# A minibinder against a bacterial MaoC family dehydratase

The starting design was an 80-residue minibinder whose long N-terminal loop and three helices lay across a bacterial MaoC family dehydratase. All structures and binding outcomes described here were computed, and none was measured.

Target sequence: MTIPTNVQDFMGELGAGVFENKLAHTLSEVAAGTVTHGDRATKGKVVIEITMTPVGDHDQLVLSHKLSMTVPTRRGKRSEEDTTETPMFVGKGGMMTATPPREEASGQFTLAESKPAR

Starting design: MSTRKPSDGGESRIDNPELWSIETLEQLLENIRELERRNTPEALLRADGDPGPARRMYRHFRRFANTERARIRALLRRLR

Predicted structure:
């Protein structure tokens, strides 16, 4: 069973807050540029692309988050993109966090994962 | 990010210093520092249990942290 992601918390963890701040600025800049220079044929656009790549067996991802914009200008449009990666741990229900989970929080998780005694 | 590259345009708005405050940028640097404290090689190995993937996670994290720190510092330099 999955648990719905808290989108606000998730967006705040991307880039340790850098992505959320860039997105906020990007939205405003594209909106302003579109009002100033846009028309039916020249539109502003903001695209967020999140790609999840597994690392190791199954509890870790690298999230590639790409922020792309197209903003109308006096002579057409200008496009930019910025891609950054945030390593994430996947916990119960698909919950993601940039903080490593505590291995011993799973009760009798032995040190066998890091020690042969188990 | 740089405002000097043509693909970013001399008008790059993602790195426009006027959209940022020193307080926000300093908070972002602190956030990165906190993540660095949490994502040590030892912590990543403990969480993964497998050295290969843990080392790859650490490299991804280091790359992310170095990239964003450099961008934030460049913005701070222009604001100060």

In the binder's loop, Arg13, Ile14, Leu19 and Trp20 rested on the target helix bearing Lys22, His25 and Thr26, and the Arg13 backbone hydrogen-bonded to target Glu80 on a nearby strand. Binder helix 1 ran from target Ala16 and Val18 toward Thr99, while helix 2 covered target Phe89, Pro100 and Pro101. Helix 3 set Met57 among target Val55, Gln60, Pro87 and Phe89, and farther along it paired Arg71 with target Asp82.

Each candidate was made from the working design, meaning the best one so far, and compared with it.

## The footprint of the helices

With G9A and R38L introduced, the predicted affinity held steady. Binder position 9 made no lasting contact in either form. In helix 1, Arg38 had both touched and hydrogen-bonded to target Thr99, whereas leucine only touched it, which suggested that the bond was dispensable. Neither mutation was kept.

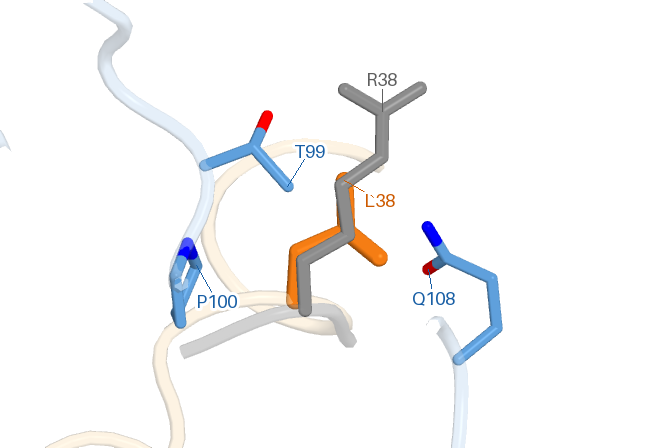
R38L beside target Thr99, Pro100 and Gln108, with the old side chain gray, the new one orange and the target's residues blue. Throughout, dashed lines are the polar contacts of just the one model drawn; the text counts only contacts that most of the models share.

With L28Y and H60K, the modelled complex seemed more loosely bound. Binder Leu28 in helix 1 had fitted against target Gly17 and Val18, while His60 in helix 3 had lain on target Val62 and Pro87 and hydrogen-bonded to Glu85. The candidate could not be placed reliably, so its contacts were unknown. Tyrosine may have been too bulky, or lysine a poor substitute for a compact ring. Both were dropped.

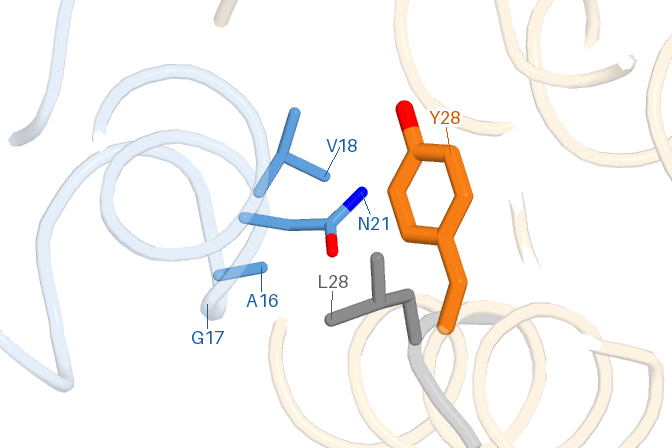
L28Y with target Ala16, Gly17, Val18 and Asn21.

For P53V, the prediction was an improvement. Binder Pro53, early in helix 3, had touched target Val55 and Gly56, while valine met only Val55. Elsewhere, binder Asp15 gained a salt bridge to target Lys22 but also approached the like-charged Asp82. Binder Asp48 lost its hydrogen bond to target Gln60, and binder Phe61 left target Pro87. These mixed changes did not clearly explain the gain, though removing the rigid proline may have let the helix settle differently. This candidate became the working design.

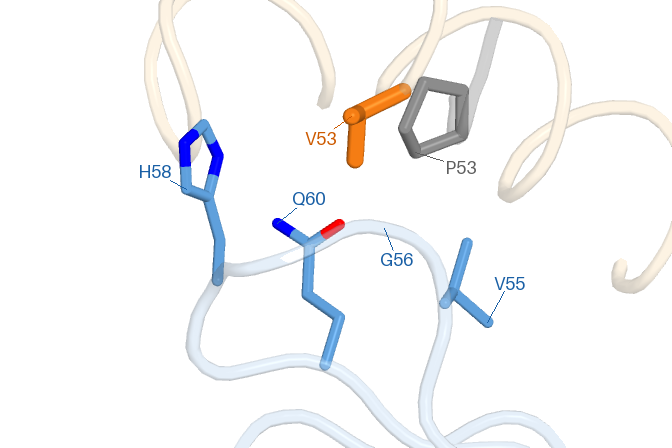
P53V with target Val55, Gly56, His58 and Gln60.

When L44D and R46Y were introduced, the computed verdict was severe impairment. In binder helix 2, Leu44 had leaned on target Phe89, while Arg46 had no consistent partner. No trustworthy bound arrangement emerged. Aspartate against an aromatic ring would give up water without gaining a countercharge, a plausible cause, but the tyrosine could also have contributed. The pair was discarded.

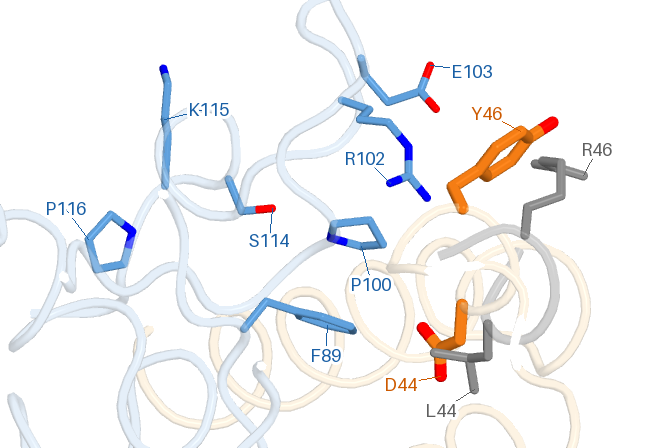
L44D and R46Y with target residues including Phe89, Pro100, Arg102 and Glu103.

## The N-terminal loop

With K5N introduced, the expected affinity stayed about level. Neither lysine nor asparagine at this early position in the binder's loop held on to the target, so the charge appeared unimportant. A new contact between binder Glu68 and target Thr84 brought no evident benefit, and Lys5 stayed.

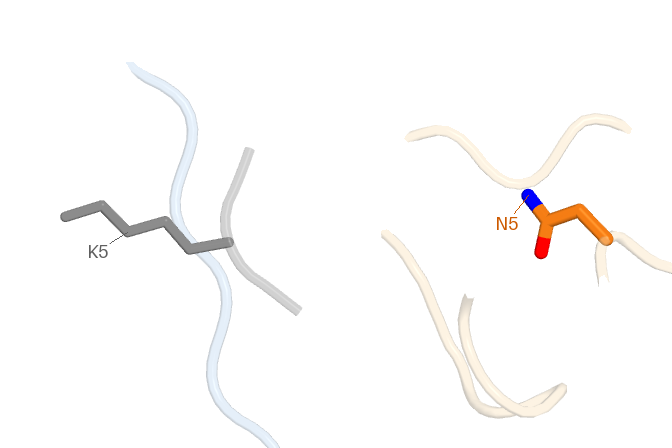
K5N, with the old binder laid onto the new pose and no target residue near enough to draw.

With E11D, the predicted complex seemed just as tightly bound. The backbone of binder Glu11 had hydrogen-bonded to target Arg78. Aspartate kept the charge on a shorter side chain but made no persistent contact, implying that this bond contributed little. The working design was unchanged.

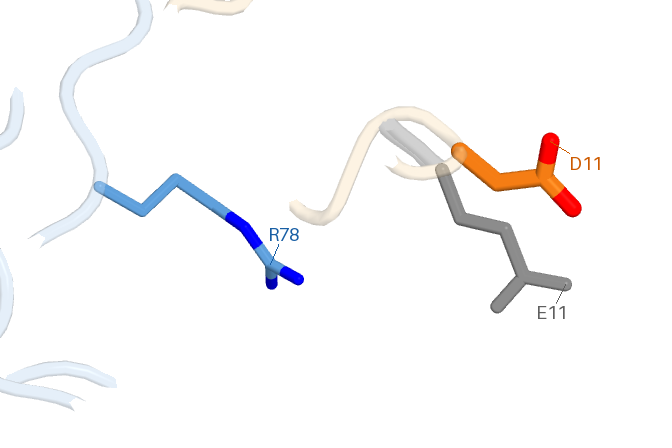
E11D with target Arg78.

The computed result for I14W was an improvement. In the working design, binder Ile14 had sat between the target's helix and strands, touching Lys22, Met69, Glu80 and Glu81. Tryptophan kept those neighbours and also reached target Thr26, Leu67 and Asp82. It hydrogen-bonded to Thr26, although the backbone bond to Glu80 was lost. The broad indole ring, with its own hydrogen-bond donor, probably filled space that isoleucine had left open. Elsewhere, binder His60 gained a bond to target Glu85, and binder Asp15 lost both its attraction to target Lys22 and its unfavorable approach to Asp82. I14W was carried forward.

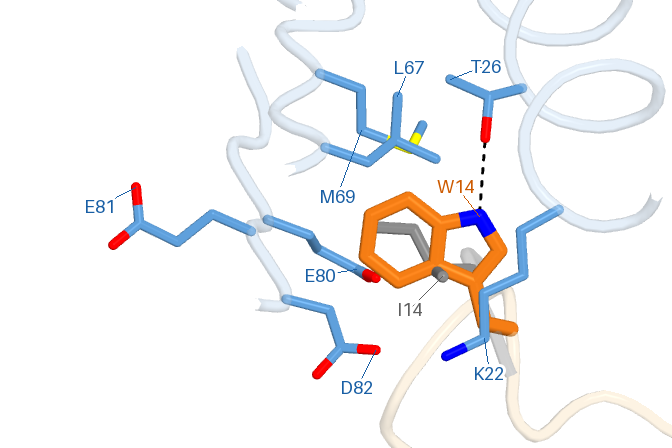
I14W among target Lys22, Thr26, Leu67, Met69, Glu80, Glu81 and Asp82.

## Around helix 2 and out to the N-terminus

When N39E and R46Y were introduced, the predicted verdict was a large impairment. Binder Asn39, in the loop before helix 2, had hydrogen-bonded to the backbone of target Ala98 and touched Pro100. Binder Arg46 had by now come to lie against the like-charged target Arg102. The candidate's placement was too uncertain to read. Glutamate may have suited this largely nonpolar spot poorly, but R46Y had now appeared in two large setbacks without being tested alone. Neither mutation was retained.

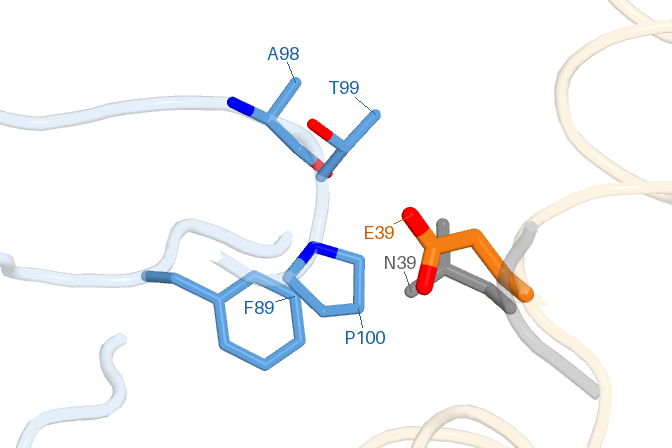
N39E with target Phe89, Ala98, Thr99 and Pro100.

With R46E and D48Q introduced, the modelled affinity fell. Reversing the charge at binder position 46 removed the repulsion with target Arg102, but glutamate formed no salt bridge and lost the contact altogether. Binder Gln48 stayed against target Gln60 and hydrogen-bonded to it, replacing the bond from Asp48 to target His58. The bond between binder His60 and target Glu85 also disappeared. Either mutation could have been responsible, and both were left behind.

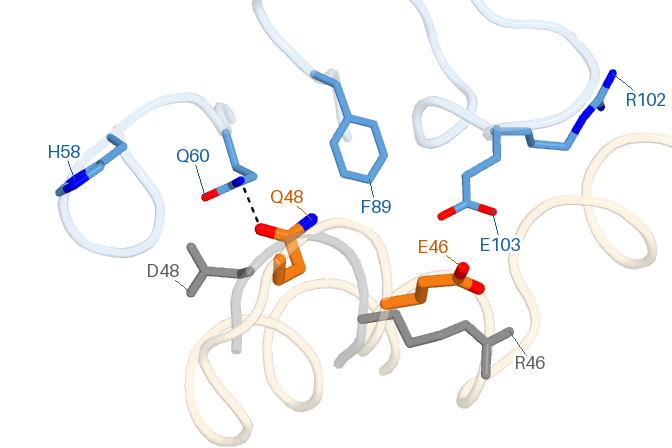
R46E and D48Q with target His58, Gln60, Phe89, Arg102 and Glu103.

With S2E, the computed complex seemed as tightly bound as before. Neither serine nor glutamate engaged the target from this tip of the binder, so the added charge probably remained in water. Ser2 stayed.

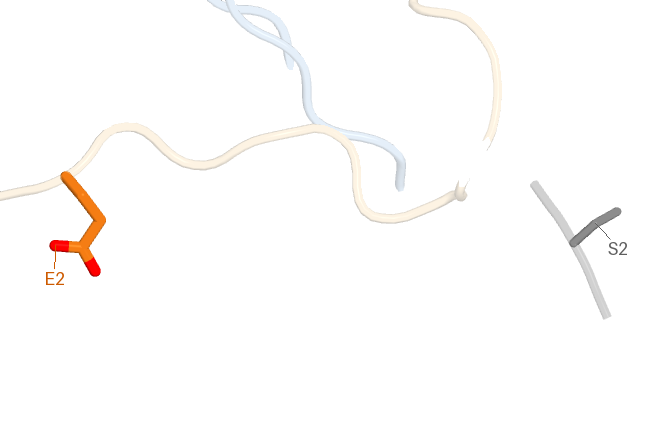
S2E, with the old binder overlaid on the new pose and no target residue close enough to show.

## Helix 3 and the segments around it

For R38V with F64M, the prediction was a large improvement. In binder helix 1, Arg38 had touched only target Thr99, whereas the compact valine met both Thr99 and Pro100. In helix 3, Phe64 had covered target Gly15, Ala16 and Thr84, and methionine kept only Gly15. Binder Val53 also reached target Gly56, while binder His60 and Glu68 lost hydrogen bonds to target Glu85 and Thr84, respectively.

Valine may have matched the proline surface well, or flexible methionine may have eased a fit that the rigid ring had hindered. The neutral candidate containing R38L suggested that simply removing arginine was not enough, but neither new mutation was isolated. Both entered the working design.

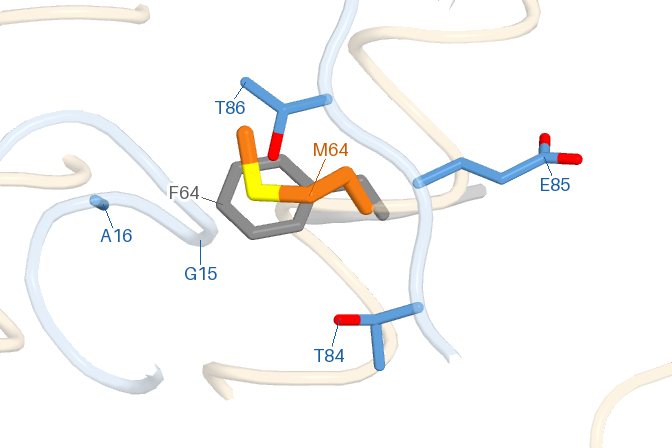
F64M with target Gly15, Ala16, Thr84, Glu85 and Thr86.

When D8H and F61D were introduced, the modelled verdict was impairment. Asp8 in the binder's loop had formed a salt bridge with target Arg78, and histidine lost that contact. In helix 3, Asp61 still touched target Pro87 as Phe61 had, but offered a carboxylate to a nonpolar ring. Either the lost ion pair or this mismatch could have outweighed the contacts gained around helix 2. The candidate was set aside.

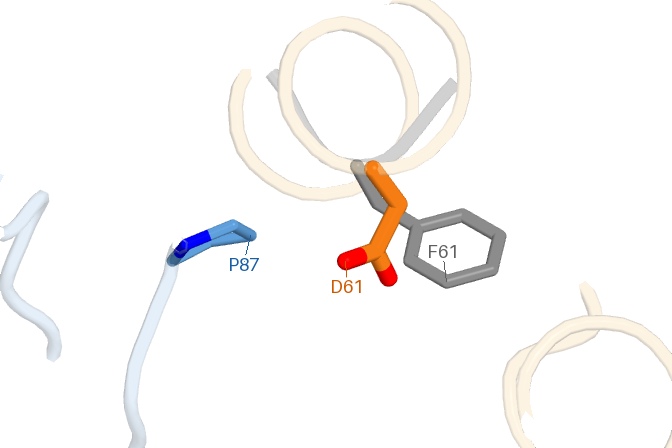
F61D with target Pro87.

With R13F and R71F introduced, the predicted affinity rose. Both binder arginines had lived in mixed electrostatic surroundings: Arg13 paired with target Glu29 but lay near Arg78, and Arg71 paired with target Asp82 but lay near Lys22. In the loop, Phe13 rested against target His25, Glu29 and Met69 and preserved the backbone bond to Glu80. In helix 3, Phe71 covered target Val18 and Lys22, and binder Ile72 joined it on Val18.

Even charged side chains offer nonpolar carbon along their stems, and covering such surfaces may have been worth more than salt bridges offset by repulsion. The mutations shared the credit and were carried forward together.

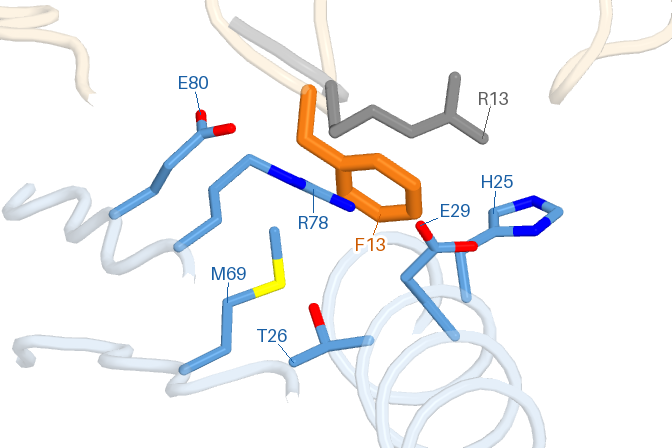
R13F with target His25, Thr26, Glu29, Met69, Arg78 and Glu80.

With R56E, the modelled complex seemed no tighter or looser. Both side chains reached from binder helix 3 to target Val55, presumably through their carbon stems, which would explain the indifference to charge. Binder Asp48 slipped off target Gln60 without evident cost. Arg56 was retained.

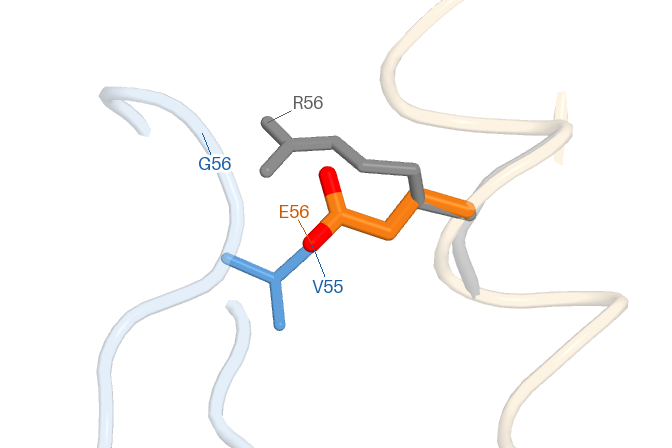
R56E with target Val55 and Gly56.

## The loops and the face of helix 1

The prediction for L19G was a neutral change. Leu19 in the binder's loop had lain against target His25 and bonded to it through the backbone, while glycine only grazed it. Binder Trp20 moved onto His25, perhaps compensating, although binder Trp14 lost a bond to the backbone of target Lys22. The mutation was not adopted.

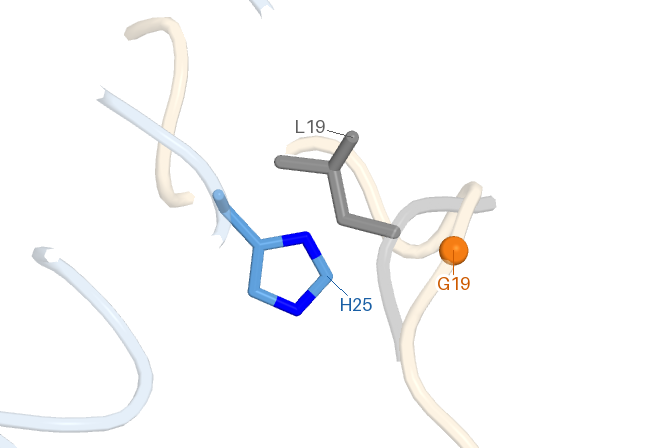
L19G with target His25.

When N39L was introduced, the computed verdict was no change. Leucine in this binder loop gave up asparagine's hydrogen bond to the backbone of target Ala98, but kept Pro100 and added Phe89 and Thr99. The extra nonpolar contact may have balanced that loss and others nearby, including the contact of binder Leu35 with target Ala98. Asn39 stayed.

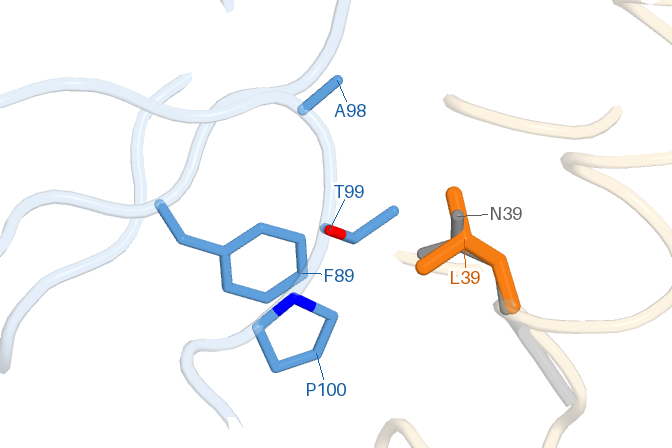
N39L with target Phe89, Ala98, Thr99 and Pro100.

With N39Y introduced, the expected affinity again held steady. Tyrosine also lost the bond to target Ala98, spreading instead over target Pro87, Phe89 and Pro100. Binder position 39 thus appeared to accept uncharged side chains of quite different sizes, so bulk there was an unlikely explanation for the candidate containing N39E. The working design stood.

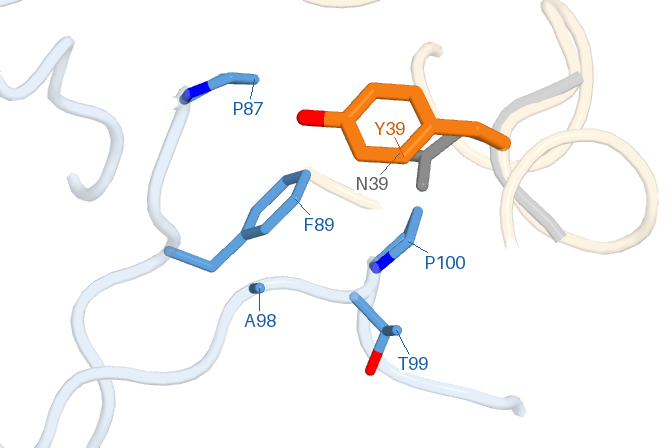
N39Y with target Pro87, Phe89, Ala98, Thr99 and Pro100.

With S2F and N31Y, the predicted complex seemed equally tightly bound. Binder position 2 remained free of the target. In helix 1, Tyr31 stayed against target Ala16 but exchanged asparagine's bond to that residue's backbone for one to target Glu13. Binder Met64 gained contacts while Leu28 and Leu35 lost some, apparently an even trade. Neither mutation was kept.

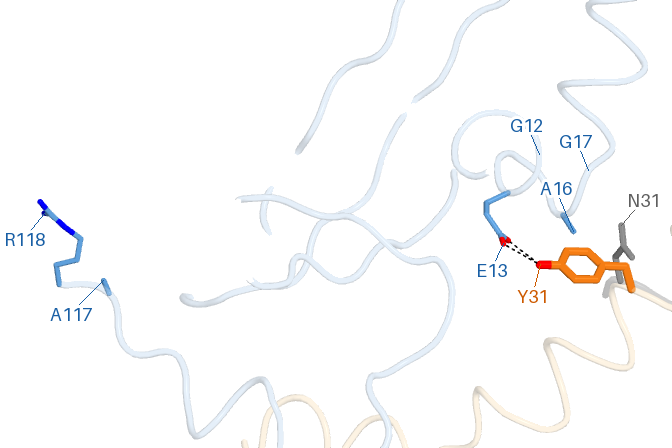
N31Y with target residues including Glu13, Ala16, Gly17 and Arg118.

For S12R, the computed result was neutral. Ser12 in the binder's loop had only brushed target Glu80. Arginine formed a salt bridge with target Asp82 but also approached the positive Lys22, and binder Trp14 lost its bond to that lysine's backbone. The gains and penalties probably cancelled, and Ser12 remained.

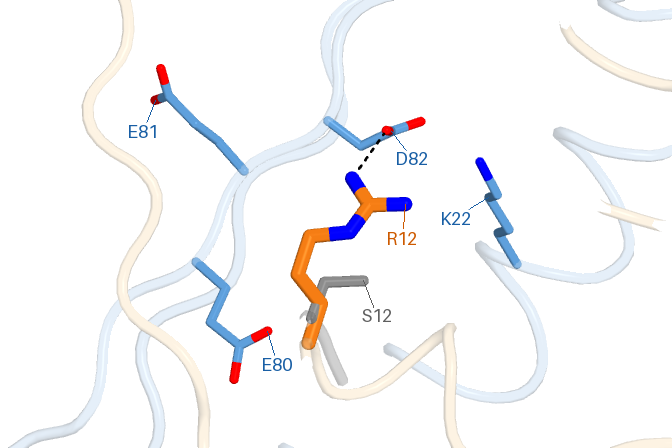
S12R with target Lys22, Glu80, Glu81 and Asp82.

## The interface as a whole

The best design overall was the candidate that added R13F and R71F to P53V, I14W, R38V and F64M. It was predicted to bind far better than the start, with a confidently modelled interface.

Final design: MSTRKPSDGGESFWDNPELWSIETLEQLLENIRELERVNTPEALLRADGDPGVARRMYRHFRRMANTERAFIRALLRRLR

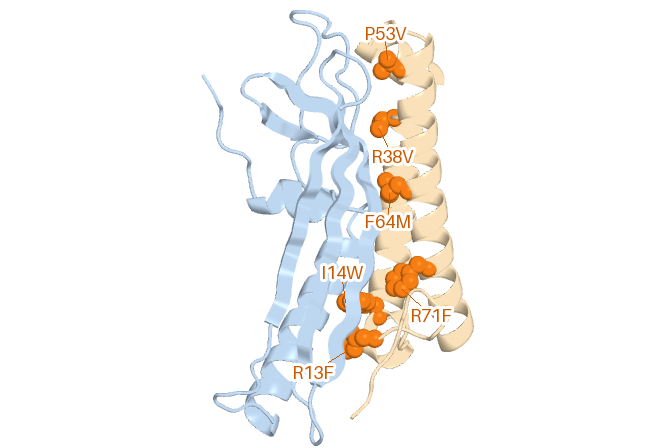
The whole final complex, with the target pale blue, the binder pale orange and the side chains that differ from the start as orange spheres.

The predictions favored aromatic side chains around the target helix running from Val18 to Glu29. The clearest case was tryptophan at binder position 14, reaching target Thr26, Leu67 and Met69. Phenylalanines at binder positions 13 and 71 were favored as a pair. Against the target's loops, the preference was for smaller or more flexible nonpolar residues: valine at 53, and valine at 38 together with methionine at 64.

The models also favored keeping binder Leu28, Leu44 and Phe61 nonpolar and retaining Asp8, Arg46, Asp48 and His60, though all that evidence came from paired mutations. Binder Met57 and Trp20 remained at the interface but were never varied. Position 39 accepted asparagine, leucine or tyrosine, and the substitutions tried at 2, 5, 11, 12, 19 and 56 mattered little.

The changes to avoid, by these predictions, were new acidic side chains facing target Pro87, Phe89 and Pro100, and possibly tyrosine at binder position 46. Salt bridges beside a like charge offered little predicted benefit, and the models tended to reward well-fitted nonpolar contact over additional polar bonds.